Mutation trials on a minibinder against a bacterial AbiEii/AbiGii toxin

The target was a bacterial nucleotidyl transferase of the AbiEii/AbiGii toxin family.

Target sequence: MSDQKNSLLEIVNVLNSKGVDYIIAGGVAVVLQGVERLTMDLDAAVSLEKENVERFLEAMKDLSLEPRLPVSPESLLDTEKIKIMCEEKNALVFTFVDPQSPIRQVDFFLSSELSYESLKNDFEEMDIGGQKIKVLTKKKLVELKLRVNPMRDKDLSDIKELQKRILDDEKQ

Starting binder sequence: MSEAEREARAELEREMIDAFLLIFDAVRKKQGLKNVRELFDYMGMSRESFERVFGPADRKRLDEWERRTFG

Modelled complex:
């Protein structure tokens, strides 16, 4: 009998068990809002309160997820280092990955525009595998994708599909 | 492609299917959808398009999930 792990559920379970406050964004949020895409990278806006980041880092250790780049993950506890990574190194995310299972990946947003504080009023709650999660609204996803420069074909497709569902929801 | 690469691809595909079924369950609950047809209509999918992406063996996993989820 295979004890097949579900990487997304495993990640969510550990984040929630540690009490991490985060908002799911990016491609997984798009799929959770009903748009077909083949993407399983978990992009998250994580509250930058020090204790919350400490709980997030403990979750990454429990999941055996490692920084993709040779940068100490404890840098995420320091808002000046976050600013440097984003503004000077052009890093939009800090990626944690399992080198042996690439679907097991968590991206921590670094930019202020994608920060928890900027997004905290633009999520809705969903249930995934018995776990409560916060997922960006369709409208906020569209807003963020419209700012992508240069805009990619997949972003245009996502915008069109999300807008259809926003209109459908408003007819309810 | 080496045997190790083939095995890694198969494992990744299995993990992706499991993740998609989990997401399907989240979406159907959030939107109040009553069966796979309604879910796939909402998501712009079909059983045929699902099978094209994931293959016939994964269609059985979808059918099993449908039975467990919707009865």
């Amino acid at each position: 009998m295979s004890d097949q792990k579900n990487s997304l559920l495993e990640i969510v379970n550990v984040l929630n068990s540690k009490g991490v406050d985060y908002i799911i964004a990016g491609g997984v949020a798009v799929v959770l809002q009903g748009v077909e895409r083949l993407t399983m990278d978990l992009d998250a806006a994580v509250s930058l309160e020090k204790e919350n980041v400490e709980r997030f880092l403990e979750a990454m250790k429990d999941l055996s997820l490692e920084p993709r780049l040779p940068v100490s993950p404890e840098s995420l506890l320091d808002t000046e280092k976050i600013k440097i990574m984003c503004e000077e190194k052009n890093a939009l995310v800090f990626t944690f990955v399992d080198p042996q299972s690439p679907i097991r990946q968590v991206d921590f947003f670094l930019s202020s525009e994608l920060s928890y504080e900027s997004l905290k009023n633009d999520f809705e709650e969903m249930d995934i595998g018995g776990q409560k999660i916060k997922v960006l609204t369709k409208k906020k996803l569209v807003e963020l994708k419209l700012r992508v420069n240069p805009m990619r074909d997949k972003d245009l497709s996502d915008i069109k599909e999300l807008q259809k569902r926003i209109l459908d929801d408003e007819k309810q | 492609m080496s045997e190790a690469e083939r095995e890694a691809r198969a494992e990744l595909e299995r993990e992706m299917i499991d993740a998609f079924l989990l997401i399907f369950d989240a979406v159907r609950k959030k939107q109040g959808l009553k069966n796979v047809r309604e879910l796939f209509d909402y998501m712009g999918m079909s059983r045929e398009s699902f099978e094209r992406v994931f293959g016939p063996a994964d269609r059985k996993r979808l059918d099993e999930w449908e039975r467990r989820t919707f009865g």

All structures and binding effects were computed rather than measured, and may be mistaken.

Trial 1. In the starting binder, the first template, F20Y, I23T and V27A together sharply reduced predicted binding. All three sat on helix 1, where Phe20 had touched target Leu38 and Met40, Ile23 target Leu8, Val31 and Leu32, and Val27 target Leu32. The variant could not be placed reliably. Adding hydroxyls and removing bulk probably suited this nonpolar patch poorly, though no mutation was isolated.

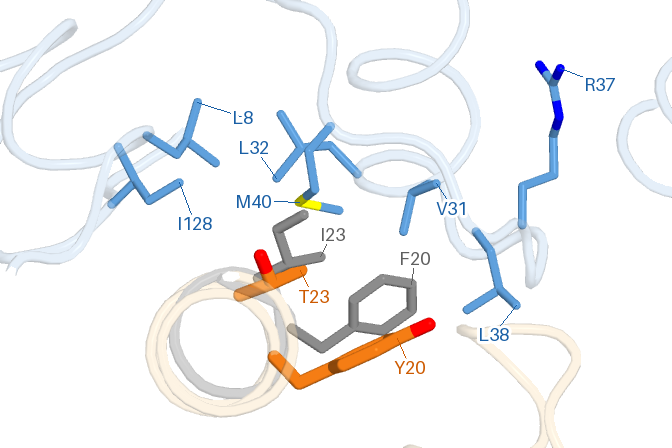
I23T and F20Y overlaid on the template's pose, with old side chains gray, new ones orange and target residues, including Leu8, Val31 and Leu38, blue. These views use one predicted model apiece and draw its polar contacts as dashes; some don't hold up in repeat predictions, and the text doesn't count them.

Trial 2. When A26N was applied to the template, predicted binding went down steeply. Binder Ala26 on helix 1 had rested against target Ile128, and with asparagine no dependable complex emerged. A larger, polar amide may have found neither room nor hydrogen-bond partners there.

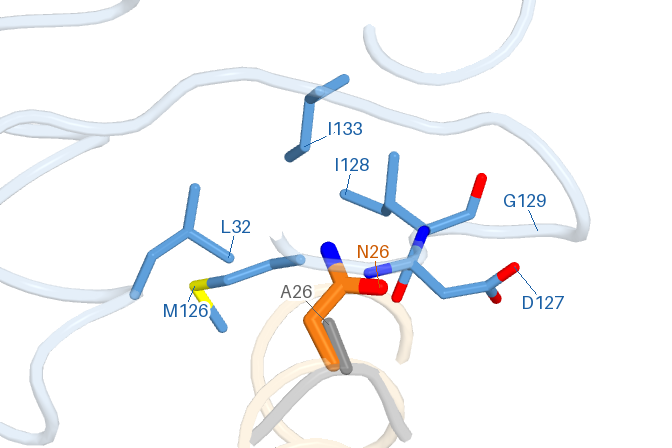
A26N overlaid on the template's pose, near target Leu32, Met126 and Ile128.

Trial 3. The L12Q and K30F mutations severely compromised predicted affinity. On helix 1, Leu12 had contacted target Ile103, while Lys30 had lain along target Glu124 and Met126 and hydrogen-bonded to the Glu125 backbone. The variant's position was uncertain. Glutamine is less hydrophobic than leucine and a phenyl ring cannot donate that hydrogen bond, so either mutation could have been responsible.

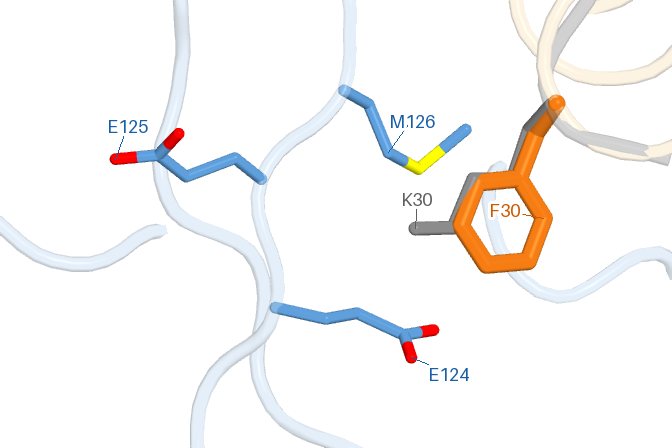
K30F overlaid on the template's pose, beside target Glu124, Glu125 and Met126.

Trial 4. Of the template and the M16F/L22F variant, the better predicted binder was the template, by far. Binder Met16 had only grazed target Leu38 and Ile103, whereas Leu22, also on helix 1, had nestled against target Leu9 and Ile128. No convincing arrangement was found for the variant. Both positions stayed hydrophobic, which suggested a problem with the size or shape of one or both rings.

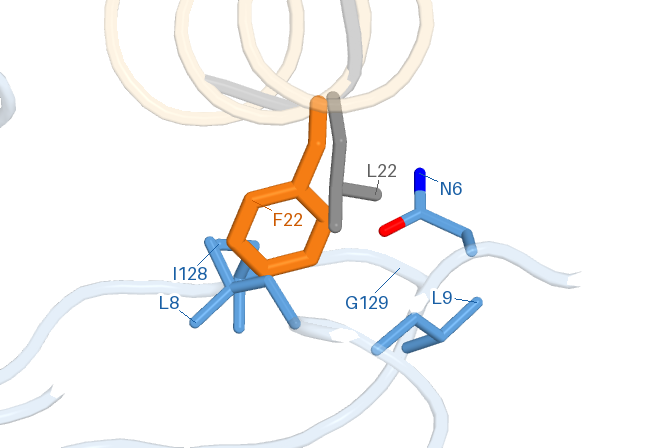
L22F overlaid on the template's pose, among target Leu8, Leu9 and Ile128.

Trial 5. In this binder, A19I with A57E boosted predicted binding. Ala19 on helix 1 had reached only target Met40; Ile19 kept that contact and added target Leu8. Position 57 on helix 4 had no lasting target contact before or after. Fuller hydrophobic packing by Ile19 was a plausible explanation, although the mutations were not separated. This variant became the template.

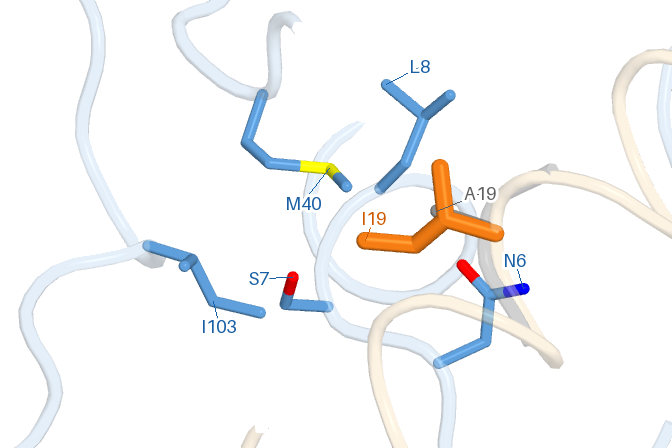
A19I with target Leu8, Met40 and Ile103.

Trial 6. With L22H applied, predicted binding fell sharply. The template's Leu22 had sat against target Leu8, Leu9 and Ile128, and the histidine variant had no trustworthy placement. A flat, polar imidazole was probably a poor match for these aliphatic side chains.

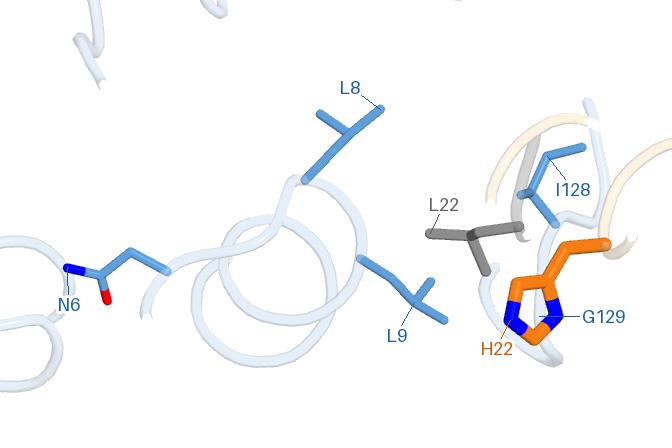
L22H with target Leu8, Leu9 and Ile128.

Trial 7. The E11K, D18E and K29S mutations greatly weakened predicted affinity. Along helix 1, Glu11 had formed a salt bridge with target Lys5, Asp18 a backbone hydrogen bond to target Asn6, and Lys29 a salt bridge with target Asp127. The variant settled into no clear binding mode. Reversing one charge and removing another likely cost both ion pairs, while the effect of lengthening residue 18 remained unknown.

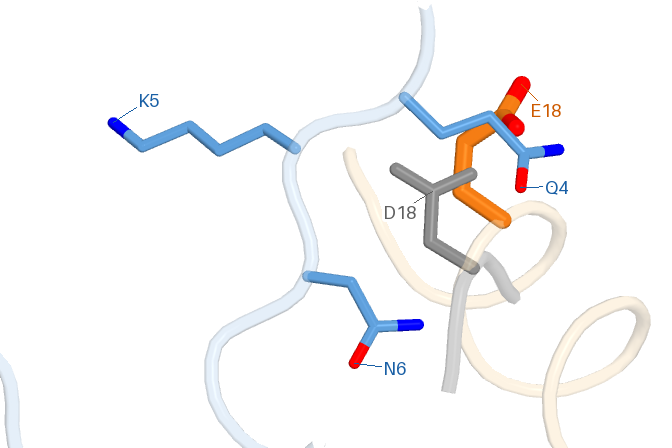
D18E overlaid on the template's pose, near target Gln4, Lys5 and Asn6.

Trial 8. Between the template and the F20L/V53R variant, the better predicted binder was the variant. Binder Leu20 touched target Leu38, as Phe20 had. On helix 3, the template's Val53 had lacked a consistent contact, but Arg53 formed a salt bridge with target Glu36 and leaned on target Leu38, which binder Phe54 now also reached. Arginine's long stem and positive tip seemed to suit this part acidic, part nonpolar loop, though Leu20 may have contributed. Both mutations were carried forward.

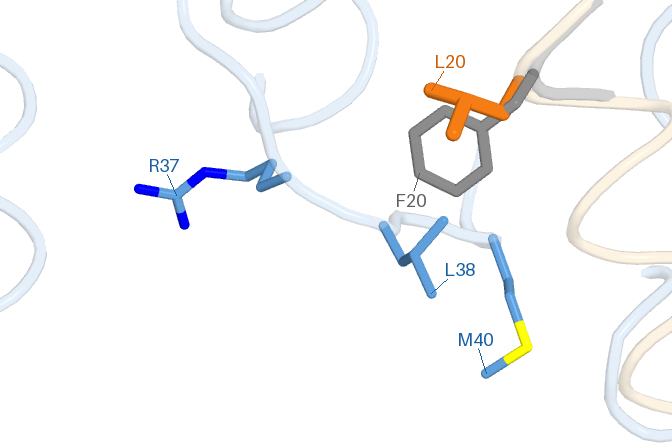
F20L beside target Arg37, Leu38 and Met40.

Trial 9. In this binder, L22N with R61E reduced predicted binding. The binder adopted another pose, exchanging the contacts of Leu22 with target Leu8, Leu9 and Ile128 for packing and a backbone hydrogen bond between Asn22 and target Asn90. Position 61 on helix 4 made no stable contact in either form. Loss of the leucine's hydrophobic anchoring was the likelier cause, and the template was kept.

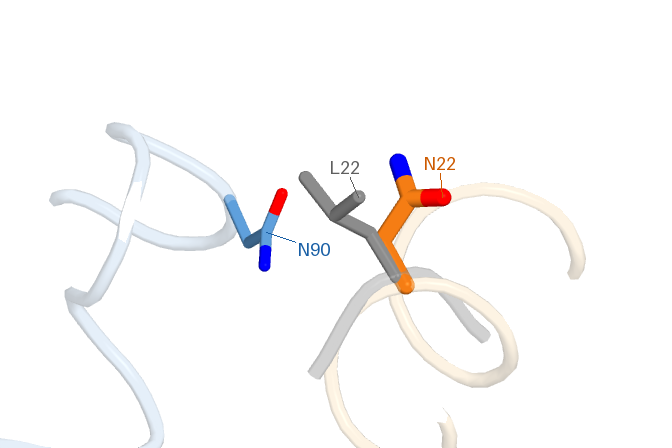
L22N near target Asn90, with the template overlaid on the variant's pose.

Trial 10. When Y42A, M43K and M45A were applied, predicted binding dropped far below the template's. On helix 2, Tyr42 had touched target Gly34 and Arg165, with a backbone hydrogen bond to the latter, and Met43 had covered target Gly34 and Glu36. Met45, in the following binder loop, had also met Glu36. The variant could not be positioned with confidence, perhaps because too much packing surface was removed at once.

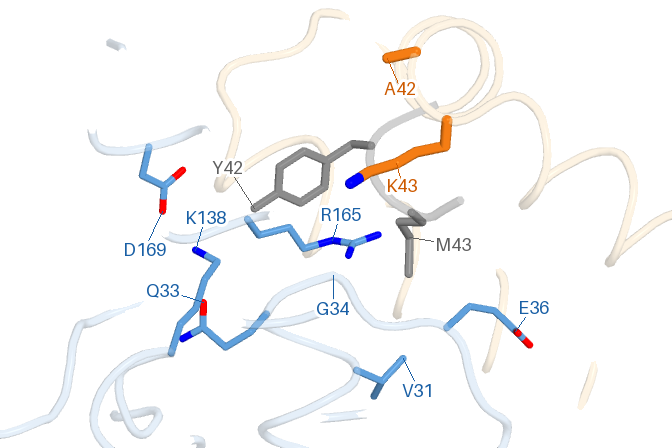
Y42A and M43K overlaid on the template's pose, near target Gly34, Glu36 and Arg165.

Trial 11. The E15Q mutation boosted predicted affinity. Gln15 on helix 1 lay against target Ile103 just as Glu15 had, and binder Arg53 lost its contact with target Leu38, so the contacts did not explain the gain. A neutral amide may be easier than a carboxylate to shield from water beside isoleucine. The mutation joined the template.

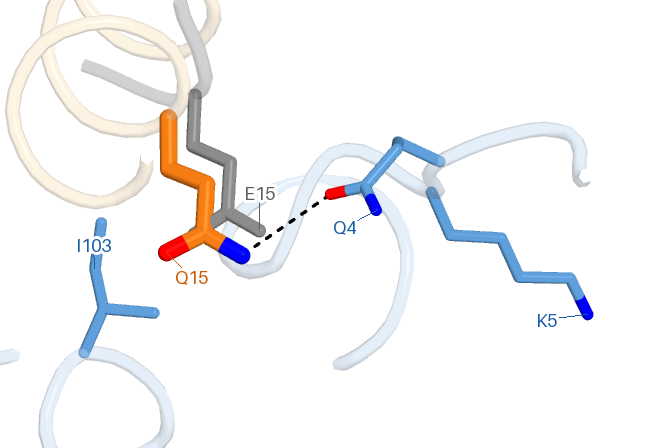
E15Q with target Gln4, Lys5 and Ile103.

Trial 12. Of the template and the E3K/I23L/M45A variant, the variant was predicted to bind better. Binder Leu23 kept the isoleucine's partners, target Leu8, Val31 and Leu32; binder Ala45 still touched target Glu36; and position 3 on helix 1 stayed uninvolved. Elsewhere, binder Phe24 gained contact with Glu36, and binder Met43 formed a backbone hydrogen bond to target Arg165, while binder Tyr42 stopped packing against that arginine. The interface may have resettled subtly, but no single mutation could be credited. All three entered the template.

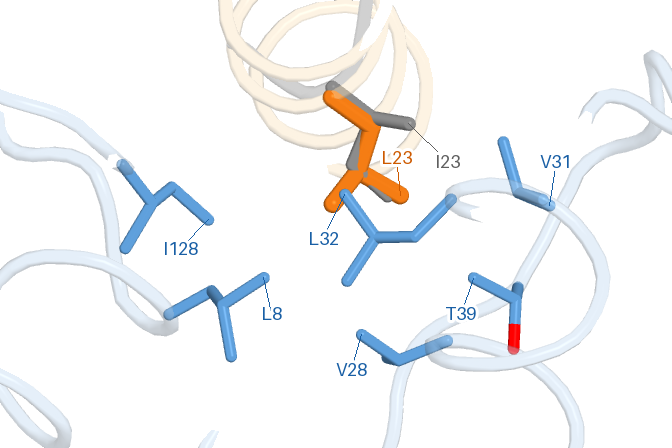
I23L among target Leu8, Val28, Val31 and Leu32.

Trial 13. In this binder, L22H with A26N strongly reduced predicted binding. Binder Leu22 had contacted target Asn6, Leu8, Leu9 and Ile128, the last shared with binder Ala26. In an altered pose, His22 touched and hydrogen-bonded to target Asn90, and Asn26 merely brushed target Glu88 and Asn90. Each mutation had already fared badly alone, and the intervening gains apparently could not offset polar groups on this face.

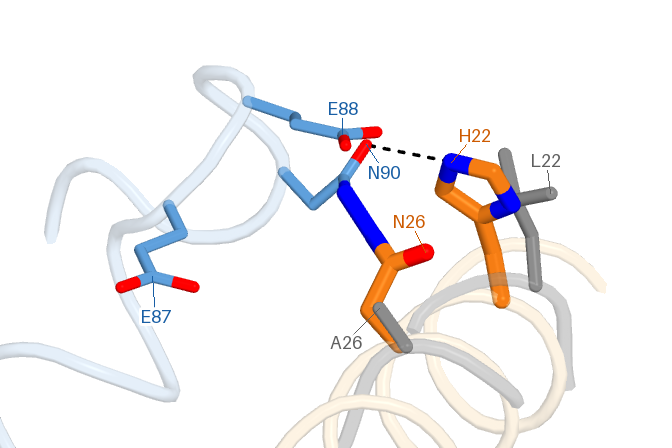
L22H and A26N near target Glu87, Glu88 and Asn90, with the template overlaid on the variant's pose.

Trial 14. When D58I was applied, predicted binding stayed about flat. Neither side chain engaged the target from this site on helix 4. Binder Leu20, Tyr42 and Met43 picked up contacts with target Glu36, Arg165 and Val31, respectively, while Met43 lost its backbone hydrogen bond to Arg165. These shifts were perhaps minor or offsetting, and the template retained Asp58.

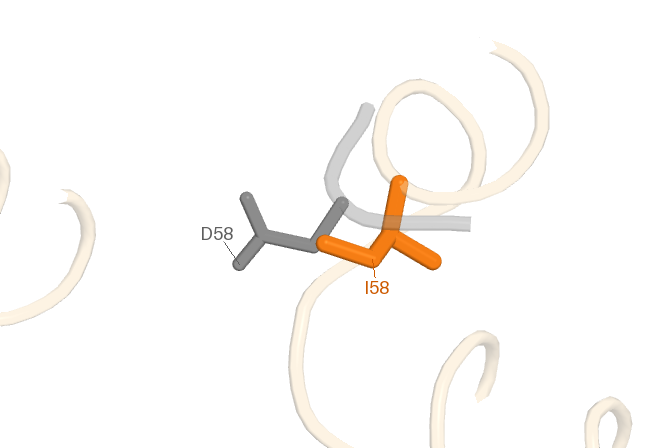
D58I, with no target residue near enough to draw.

Trial 15. The L23V and A26M mutations heavily compromised predicted affinity. Binder Leu23 had spanned target Leu8, Val31 and Leu32, and Ala26 had abutted target Ile128. No reliable complex was obtained. Since both replacements were nonpolar, fit was the probable issue: valine may have been too short, methionine too long, or both.

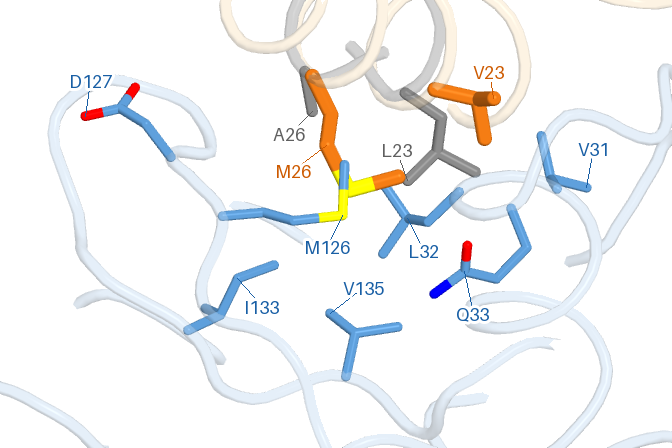
L23V and A26M overlaid on the template's pose, near target Val31, Leu32 and Met126.

Trial 16. Between the template and the M43K/R61F variant, the template was by far the better predicted binder. Binder Met43 had lain over target Gly34 and Glu36 with a backbone hydrogen bond to target Arg165; Lys43 held no persistent contact, and position 61 remained off the interface. Binder Tyr42 lost Gly34 and its bond to Arg165, and binder Lys30 its bond to target Glu125. New contacts from binder Phe24 to target Val31, and from binder Phe40 and Phe50 to target Glu36, did not compensate. Repulsion between Lys43 and target Arg165 was a possible cause, though M43K was never tested alone.

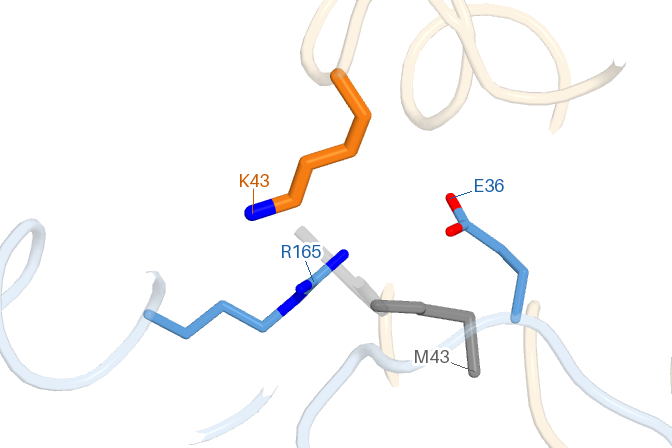
M43K near target Glu36 and Arg165, with the template overlaid on the variant's pose.

The best design came from trial 12. It carried E3K, E15Q, A19I, F20L, I23L, M45A, V53R and A57E, and was predicted to bind far better than the starting binder, with a confidently modelled interface.

Final binder sequence: MSKAEREARAELERQMIDILLLLFDAVRKKQGLKNVRELFDYMGASRESFERRFGPEDRKRLDEWERRTFG

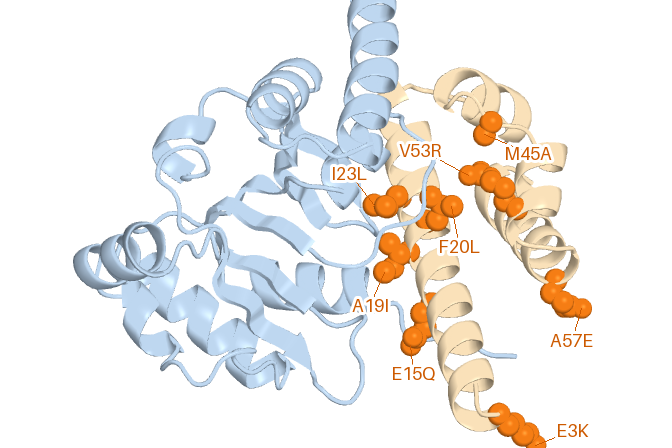
The whole final complex, with the target pale blue, the binder pale orange and side chains that differ from the start as orange spheres.

The predictions favored an aliphatic face on binder helix 1: Ile19, Leu22, Leu23 and Val27 against the target patch of Leu8, Leu9, Val31, Leu32, Met40 and Ile128, with a small Ala26 beside Ile128. Binder Met16 and Leu20 covered target Leu38, while binder Leu12 and a neutral Gln15 met target Ile103. Around this core, the favored design kept Asp18 at target Asn6 and positive side chains at 29, 30 and 53 for target Asp127, the Glu125 backbone and Glu36, respectively. On helix 2, large uncharged Tyr42 and Met43 held target Gly34 and Arg165, whereas alanine sufficed at binder position 45.

The predictions most clearly disfavored histidine at binder position 22 and asparagine at 26. Combined mutations also argued, less directly, against phenylalanine or asparagine at 22, shorter side chains at 23, bulk at 26, lysine at 43, and giving up the charged residues at 11, 29 and 30.